# Editing a nanobody against cold shock-like protein CspD

The target was cold shock-like protein CspD from Alcanivoracaceae.

Target sequence: MATGTVKWFNNAKGYGFVRPDEGGDDLFVHYSYIQEKGYKTLYTGQSVEYELLEASKGYHAVNLKPGAVPTTRRHRTGRRREREKSALST

Starting nanobody, numbered sequentially rather than by an antibody scheme: QLQLQESGPGLVKPSETLSLTCTVSGGSFSRVIYGWSWIRQPPGKGLEWIGHIFDGVLLQYNPSLENRVTISVDTSKNQFSLKLSSVTAADTAVYYCARKDIDFSSEDSEEYRGQGTLVTVSS

Co-folded model of the target and the binder:
Amino acid sequence: MATGTVKWFNNAKGYGFVRPDEGGDDLFVHYSYIQEKGYKTLYTGQSVEYELLEASKGYHAVNLKPGAVPTTRRHRTGRRREREKSALST
Amino acid sequence: QLQLQESGPGLVKPSETLSLTCTVSGGSFSRVIYGWSWIRQPPGKGLEWIGHIFDGVLLQYNPSLENRVTISVDTSKNQFSLKLSSVTAADTAVYYCARKDIDFSSEDSEEYRGQGTLVTVSS
């Protein structure tokens, strides 16, 4: 089981790419690879777990388990927003 | 100019195997992922998806056909094939091949479809 981060995913077309945490070329992901019930989508920056499958033009991220949606460093409503990357790691 | 052309027998007897080949000609090659599909349209009906293969490994079939269908790619001949076994009159349709070209650097894709070939299942 490998891990990576969603580079982009086009909901209308049902595919996108994942960047492996271990490095190397980006991996193709199809919506049918996503191990979720119901609405199958991914978000830029989302962490994922997957199995690596060798294909003709490179590798695919199959049996993909989406991680937490990368939504909040801070709540948007009712607070002054500041872009502080270091605040995320706490 | 990239073109897809379906070829194969236009007449197939009941219980036999329908066999079609899709050949690509023209166009330029680049670093892209190819998604190949077979689609059919029975007379007077809508389009029915048969199956696809992405990048030689993601192979999916229409569940209603999966016990009778085989899709394959021969990269040495730039050919994409369909075999549908045990045909009946219900398999009479115009058959289309299609290819989706997916670029790593772009969320957009290009889709190409052949002109179609009529296959009639009849004695």

All structures and effects of edits described here were predicted by computer, not measured.

## Step 1: V32N+L58P+Q60E

The starting nanobody was the first parent. Its CDR1 residue V32 grazed target K57, while in CDR2, L58 lay against target H30 and Y33 and Q60 hydrogen-bonded to target S32. The variant came out far behind in the prediction and was dropped. It could not be placed reliably on the target. Proline may have distorted CDR2, but no edit could be singled out.

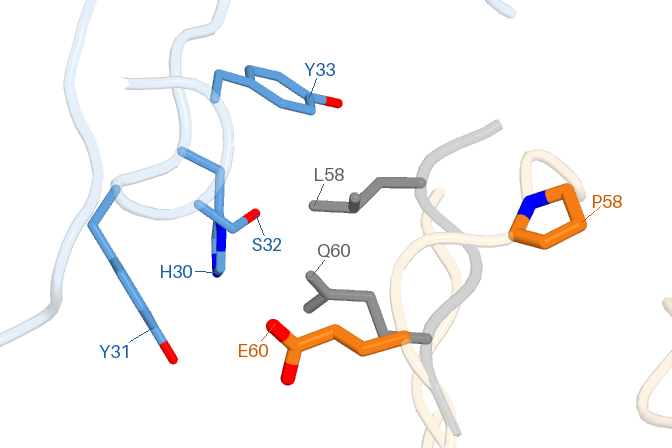
Q60E and L58P overlaid on the parent's pose, with old side chains gray, new ones orange, and target H30, Y31, S32 and Y33 blue. In every panel, a dashed line is a polar contact in that particular model; some don't hold up in repeat predictions, and the text doesn't count them.

## Step 2: Q60Y+D108E

Binder Q60 had its hydrogen bond to target S32, and D108 in CDR3 only brushed target K13. Together the edits were predicted to weaken binding greatly, so the parent stayed. The binding geometry was uncertain, though a bulky tyrosine seemed a likelier cause than a slightly longer acid.

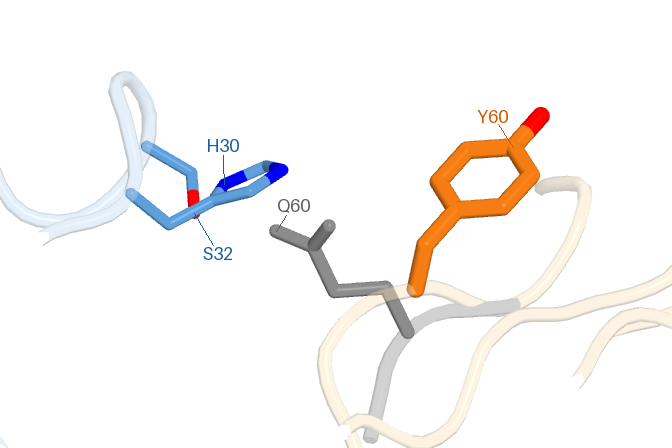
Q60Y on the parent's pose, beside target H30 and S32.

## Step 3: Y34R+D55P+D103G

Binder D55 in CDR2 nestled against target A55, K57 and H60, hydrogen-bonding to S56, H60 and the K57 backbone. Binder Y34 skimmed target K57, and binder D103 skimmed target W8 and F17. Expected affinity fell sharply, and the edits were discarded. No dependable pose emerged. Proline lacks both a carboxylate and a backbone NH, so it may have dismantled the D55 network.

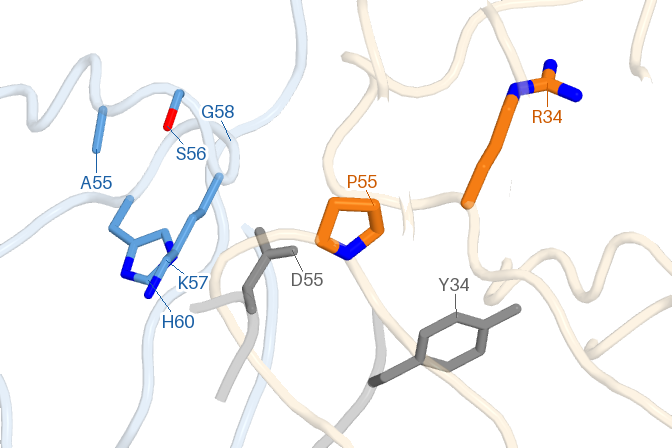
D55P and Y34R, with target A55 through G58 and H60.

## Step 4: L58F

This edit changed only the binder leucine resting on target H30 and Y33. It came out far behind the parent in the prediction, and leucine was retained. Although the complex was too uncertain to read, the loss belonged to this position alone. Both residues are hydrophobic, which suggested that the site cared about size and shape.

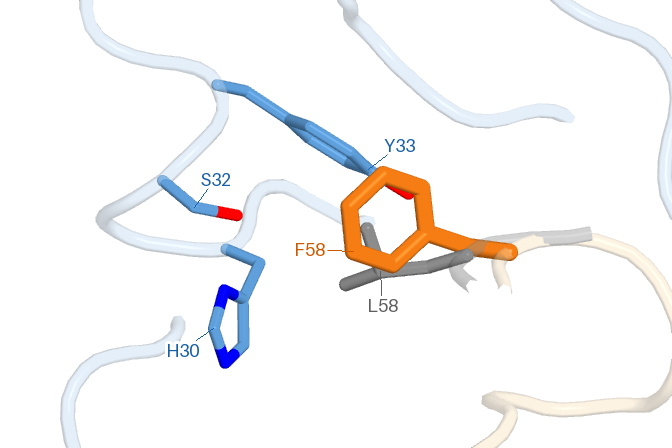
L58F on the parent's pose, near target H30, S32 and Y33.

## Step 5: R31D+D108I+S109W

In the parent, R31 formed a salt bridge with target D25, D108 lightly touched target K13, and S109 hydrogen-bonded to target Y15. Predicted binding weakened severely, and nothing was kept. With no trustworthy pose, repulsion from target D25 and crowding by tryptophan both remained possible causes.

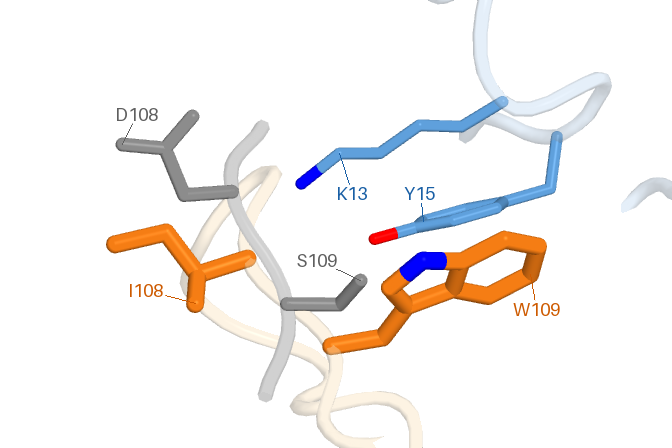
S109W and D108I, with target K13 and Y15.

## Step 6: D55Q+L58Y+I102V

Binder D55 held the target loop around S56, and binder L58 met target H30 and Y33. In CDR3, I102 covered target Y15, F17 and F28. The combination was expected to reduce affinity greatly and was set aside. Its placement was unresolved. An aromatic ring at binder position 58 echoed step 4, although either other edit could have contributed.

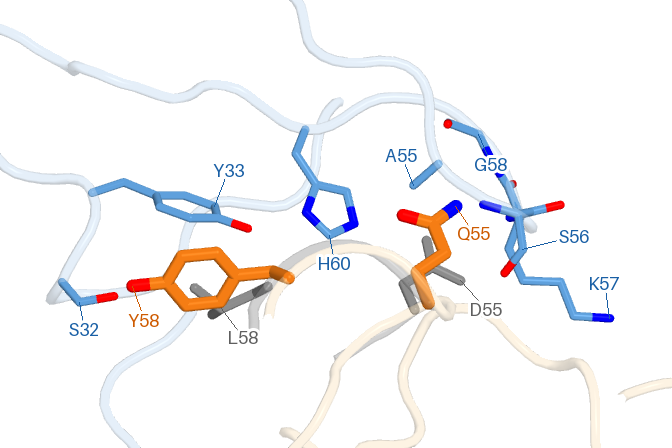
D55Q and L58Y on the parent's pose, with target S32, Y33, A55 through G58 and H60.

## Step 7: L58P+F104R

Binder L58 leaned on target H30 and Y33. F104 in CDR3 sat against target F17 and made a backbone hydrogen bond to target W8. The pair fell behind in the prediction, leaving the parent unchanged. New contacts could not be assigned, but disturbing hydrophobic packing in both loops was a plausible cost.

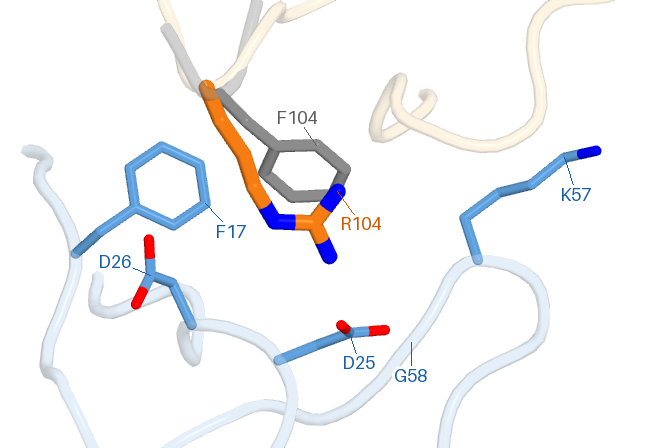
F104R, with target F17, D25, D26, K57 and G58.

## Step 8: D55V+V57H

Binder D55 hydrogen-bonded to target S56, K57 and H60, while nearby binder V57 fitted against target L53, A55 and H60. The edits were predicted to weaken binding by a wide margin and were not kept. No credible pose was found. Valine cannot reproduce aspartate's side-chain hydrogen bonds, and histidine may have suited the small nonpolar patch poorly.

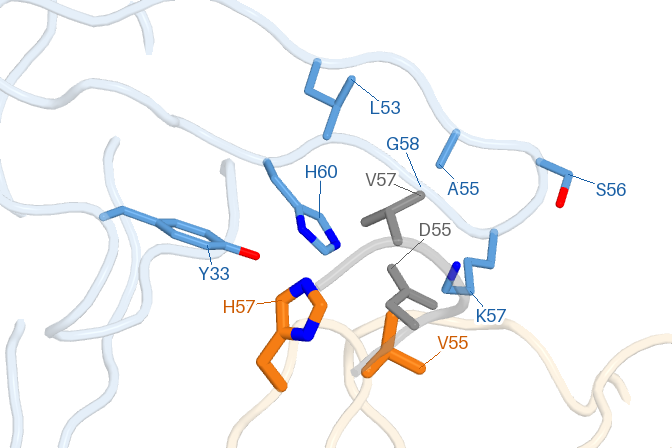
D55V and V57H, with target Y33, L53, A55 through G58 and H60.

## Step 9: F104P

Binder F104 contacted target F17 and bonded through its backbone to target W8. Proline came out ahead in the prediction, and this variant became the parent. P104 preserved both interactions and added a backbone hydrogen bond to target K7. Its ring restricts backbone motion, so it probably held CDR3 in a shape suited to this target strand while still offering F17 a nonpolar surface.

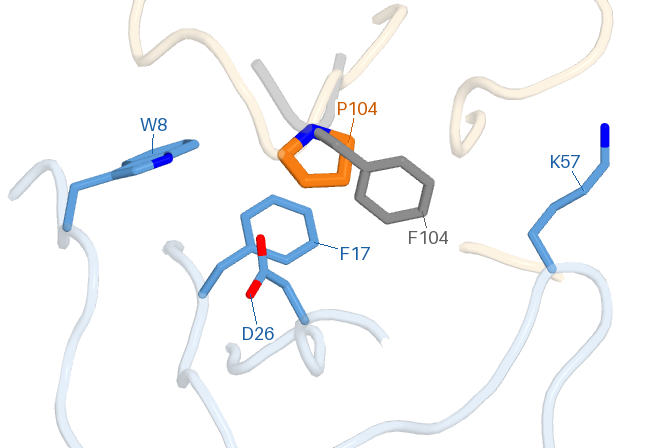
F104P, with target W8, F17, D26 and K57.

## Step 10: R31K+V32D+D103S

In the new parent, R31 and V32 made only glancing contact with target K57, as D103 did with target W8 and F17. The edits were expected to enhance affinity, and all three were carried forward. Binder D32 gained a backbone hydrogen bond to target K57, while K31 and S103 stayed peripheral. An acid near that lysine may also have been attractive, but the credit could not be divided.

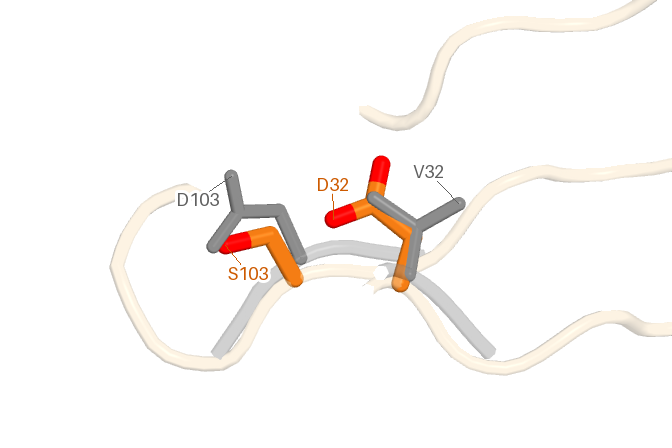
D103S and V32D, with no target residue near enough to draw.

## Step 11: D32N+Q60E

Binder D32 had its backbone bond to target K57, and binder Q60 still bonded to target S32. Predicted binding weakened, so the parent stood. N32 kept the backbone bond, whereas E60 lost its hydrogen bond and merely skirted target H30, Y31 and S32. That loss, or removal of the negative charge near target K57, could have explained the result.

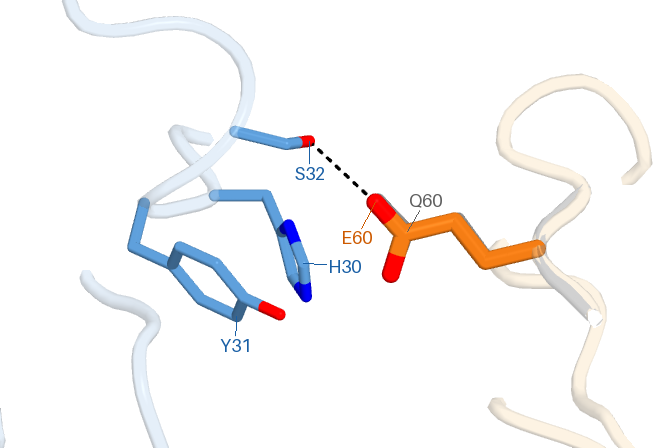
Q60E near target H30, Y31 and S32, with the parent overlaid on the variant's pose.

## Step 12: F54I+D108E

F54 in the parent's CDR2 rested on target Y15 and F28, and binder D108 just reached target K13. This pair was predicted to strengthen binding and gave the next parent. I54 retained the contact with target F28, and E108 had no consistent partner. Meanwhile, binder Q60 traded its hydrogen bond to target S32 for bonds to H30 and Y31. The smaller isoleucine may have let CDR2 settle differently, though neither edit was tested alone.

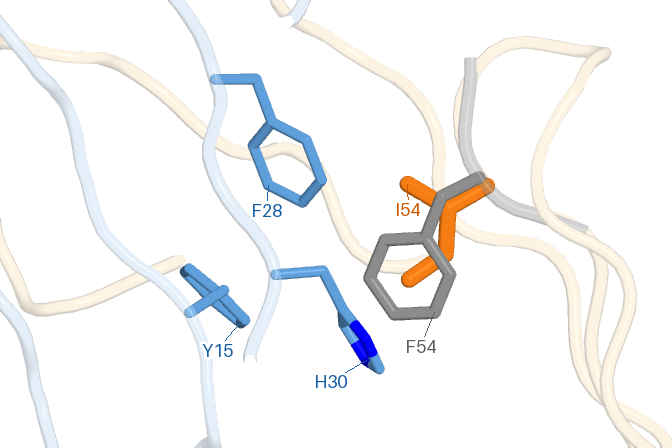
F54I, with target Y15, F28 and H30.

## Step 13: D55G+S106R

Binder D55 remained bonded to target S56, K57 and H60, while S106 in CDR3 grazed target W8. The prediction put the variant far behind, and it was dropped. There was no reliable complex to inspect. Glycine removes the side chain and loosens the backbone, so losing the aspartate's grip was again a reasonable suspicion.

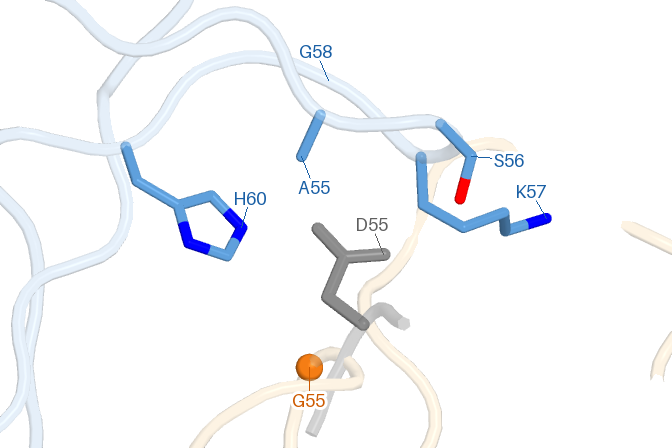
D55G, with target A55 through G58 and H60.

## Step 14: I33V+Y34L+K100R

In CDR1, I33 lay on target F17 and F28 and Y34 brushed target K57. In CDR3, K100 rested against target Y15. Expected affinity was essentially unchanged, and the parent was retained. V33 kept both phenylalanine contacts, L34 stayed marginal, and R100 approached the likewise positive target K13. Binder S109 gained a hydrogen bond to target Y15 as binder E107 lost its bond to target N10, so gains and losses may have cancelled.

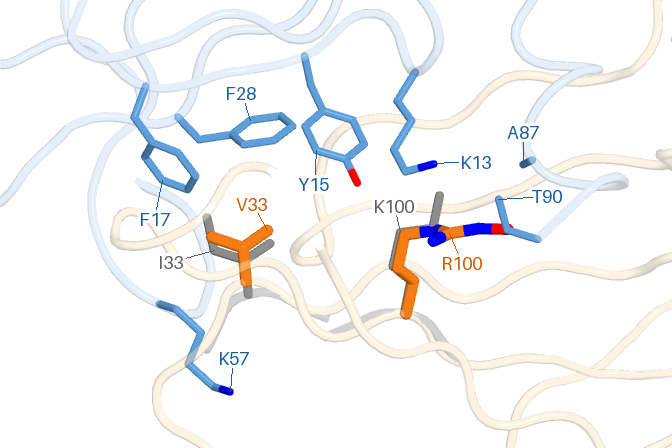
I33V and K100R near target K13, Y15, F17 and F28, with the parent overlaid on the variant's pose.

## Step 15: D55G+Q60D+E107Y

Binder D55 gripped the target's S56 loop, Q60 bonded to target H30 and Y31, and E107 lay against target W8 while bonding to target N10. Replacing them was expected to reduce affinity steeply, and the edits were discarded. The pose was indeterminate. Polar contacts were at risk across the interface, although the result resembled every earlier replacement of D55.

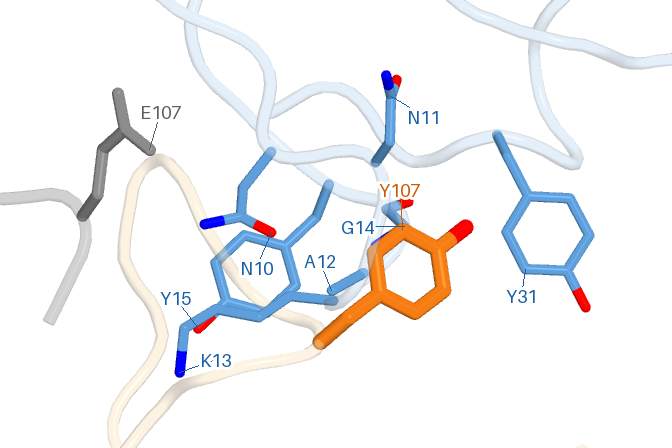
E107Y on the parent's pose, with target N10 through Y15 and Y31.

## Step 16: K100R+E108D

Binder K100 touched target Y15, whereas binder E108 had no stable contact. The variant drew level in the prediction and did not replace the parent. R100 still lay against target Y15, though close to the positive K13, which D108 touched lightly. Reverting position 108 without evident cost hinted that F54I had mattered more in step 12.

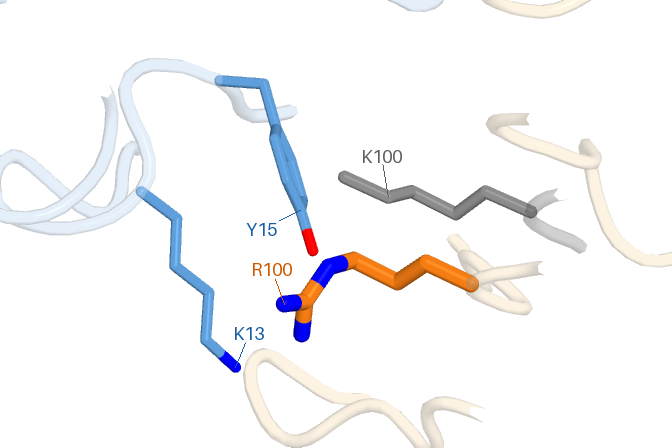
K100R, with target K13 and Y15.

## Step 17: Y34L+K100H+P104E

Binder Y34 skimmed target K57, and binder K100 leaned on target Y15. Binder P104 met target F17 and D26, with backbone bonds to target K7 and W8. The edits were predicted to weaken binding and were left behind. E104 kept proline's contacts and L34 remained peripheral, but H100 left target Y15 and only grazed target L88. Binder Q60 also lost its bonds to target H30 and Y31. Those losses, a looser CDR3 or an acid beside target D26 could each have contributed.

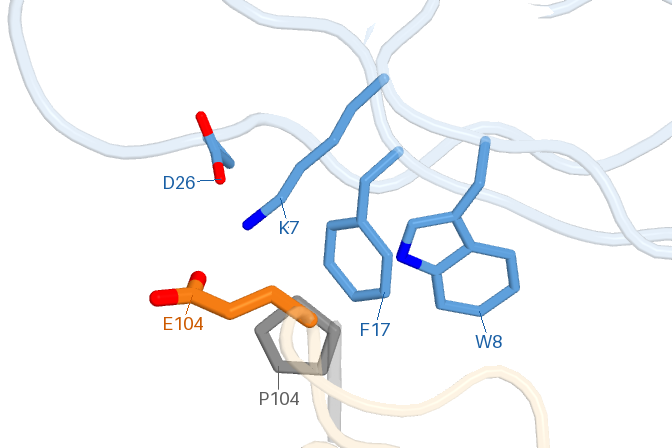
P104E, with target K7, W8, F17 and D26.

## Step 18: I33V+Q60E

Binder I33 covered target F17 and F28, and binder Q60 bonded to target H30 and Y31. Predicted binding stayed about the same, and neither edit was adopted. Both new residues preserved those contacts, and binder Y34 settled against target K57. Unlike in step 11, glutamate found hydrogen-bond partners, suggesting that its fit depended on the surrounding residues.

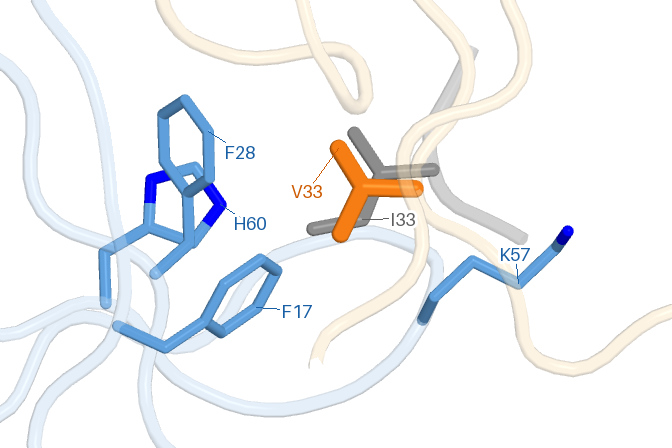
I33V, with target F17, F28, K57 and H60.

## Step 19: G56L+P104Y

G56 in CDR2 made slight contact with target S56, while binder P104 engaged target K7, W8, F17 and D26. This variant came out far behind in the prediction and was dropped. Its position on the target was uncertain. Glycine permits unusual turns and proline limits motion, so either replacement may have altered a loop's shape.

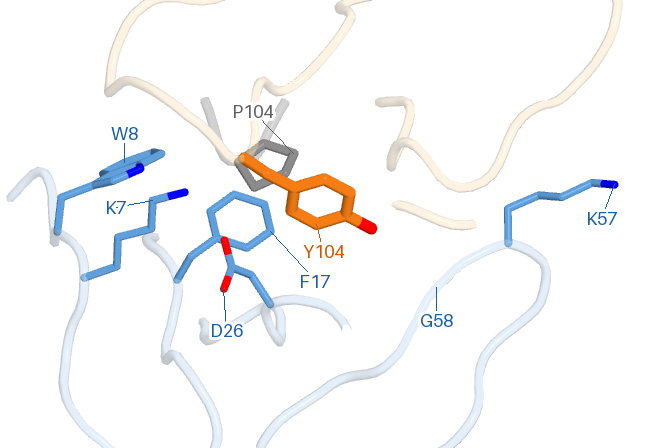
P104Y, with target K7, W8, F17, D26, K57 and G58.

## The resulting design

The best design was the parent made in step 12, carrying R31K+V32D+F54I+D103S+F104P+D108E. It came out far ahead of the starting nanobody in the prediction, with a confidently modelled interface.

Final sequence: QLQLQESGPGLVKPSETLSLTCTVSGGSFSKDIYGWSWIRQPPGKGLEWIGHIIDGVLLQYNPSLENRVTISVDTSKNQFSLKLSSVTAADTAVYYCARKDISPSSEESEEYRGQGTLVTVSS

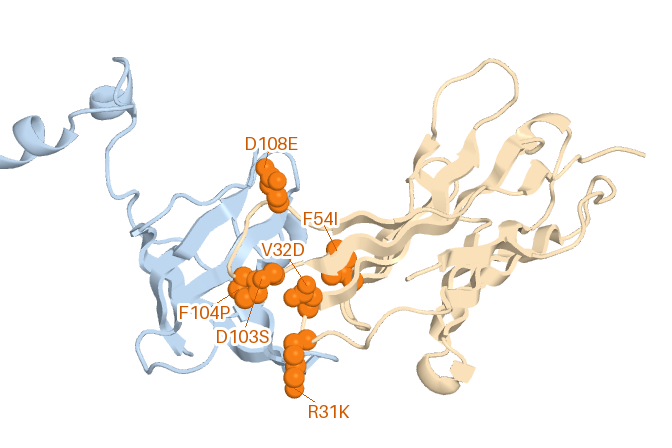
The whole final complex, with the target pale blue, the binder pale orange and side chains changed from the start as orange spheres.

## What this target wants from a binder

The predictions favored compact nonpolar side chains against the target's aromatic surface of Y15, F17 and F28. Binder I33, I54 and I102 supplied them, and valine appeared acceptable at 33. A long lysine or arginine at binder position 100 could lie against target Y15. Proline at 104, the only edit shown to help on its own, was favored beside target K7, W8 and F17.

In CDR2, the favored arrangement had D55 bonded to target S56, K57 and H60, followed by G56, a small hydrophobic V57 against target L53 and A55, and L58 against target H30 and Y33. Binder position 60 suited glutamine, or in one setting glutamate, reaching target H30 and Y31. Further polar contacts joined the backbones of binder S30 and D32 to target K57, and binder E107 to target N10.

The clearest thing to avoid was an aromatic ring at binder position 58. Every variant that replaced D55 or put proline into CDR2 was also predicted to bind more weakly, as were those with arginine, glutamate or tyrosine at 104. Those edits always had companions, so their individual costs remained inferences.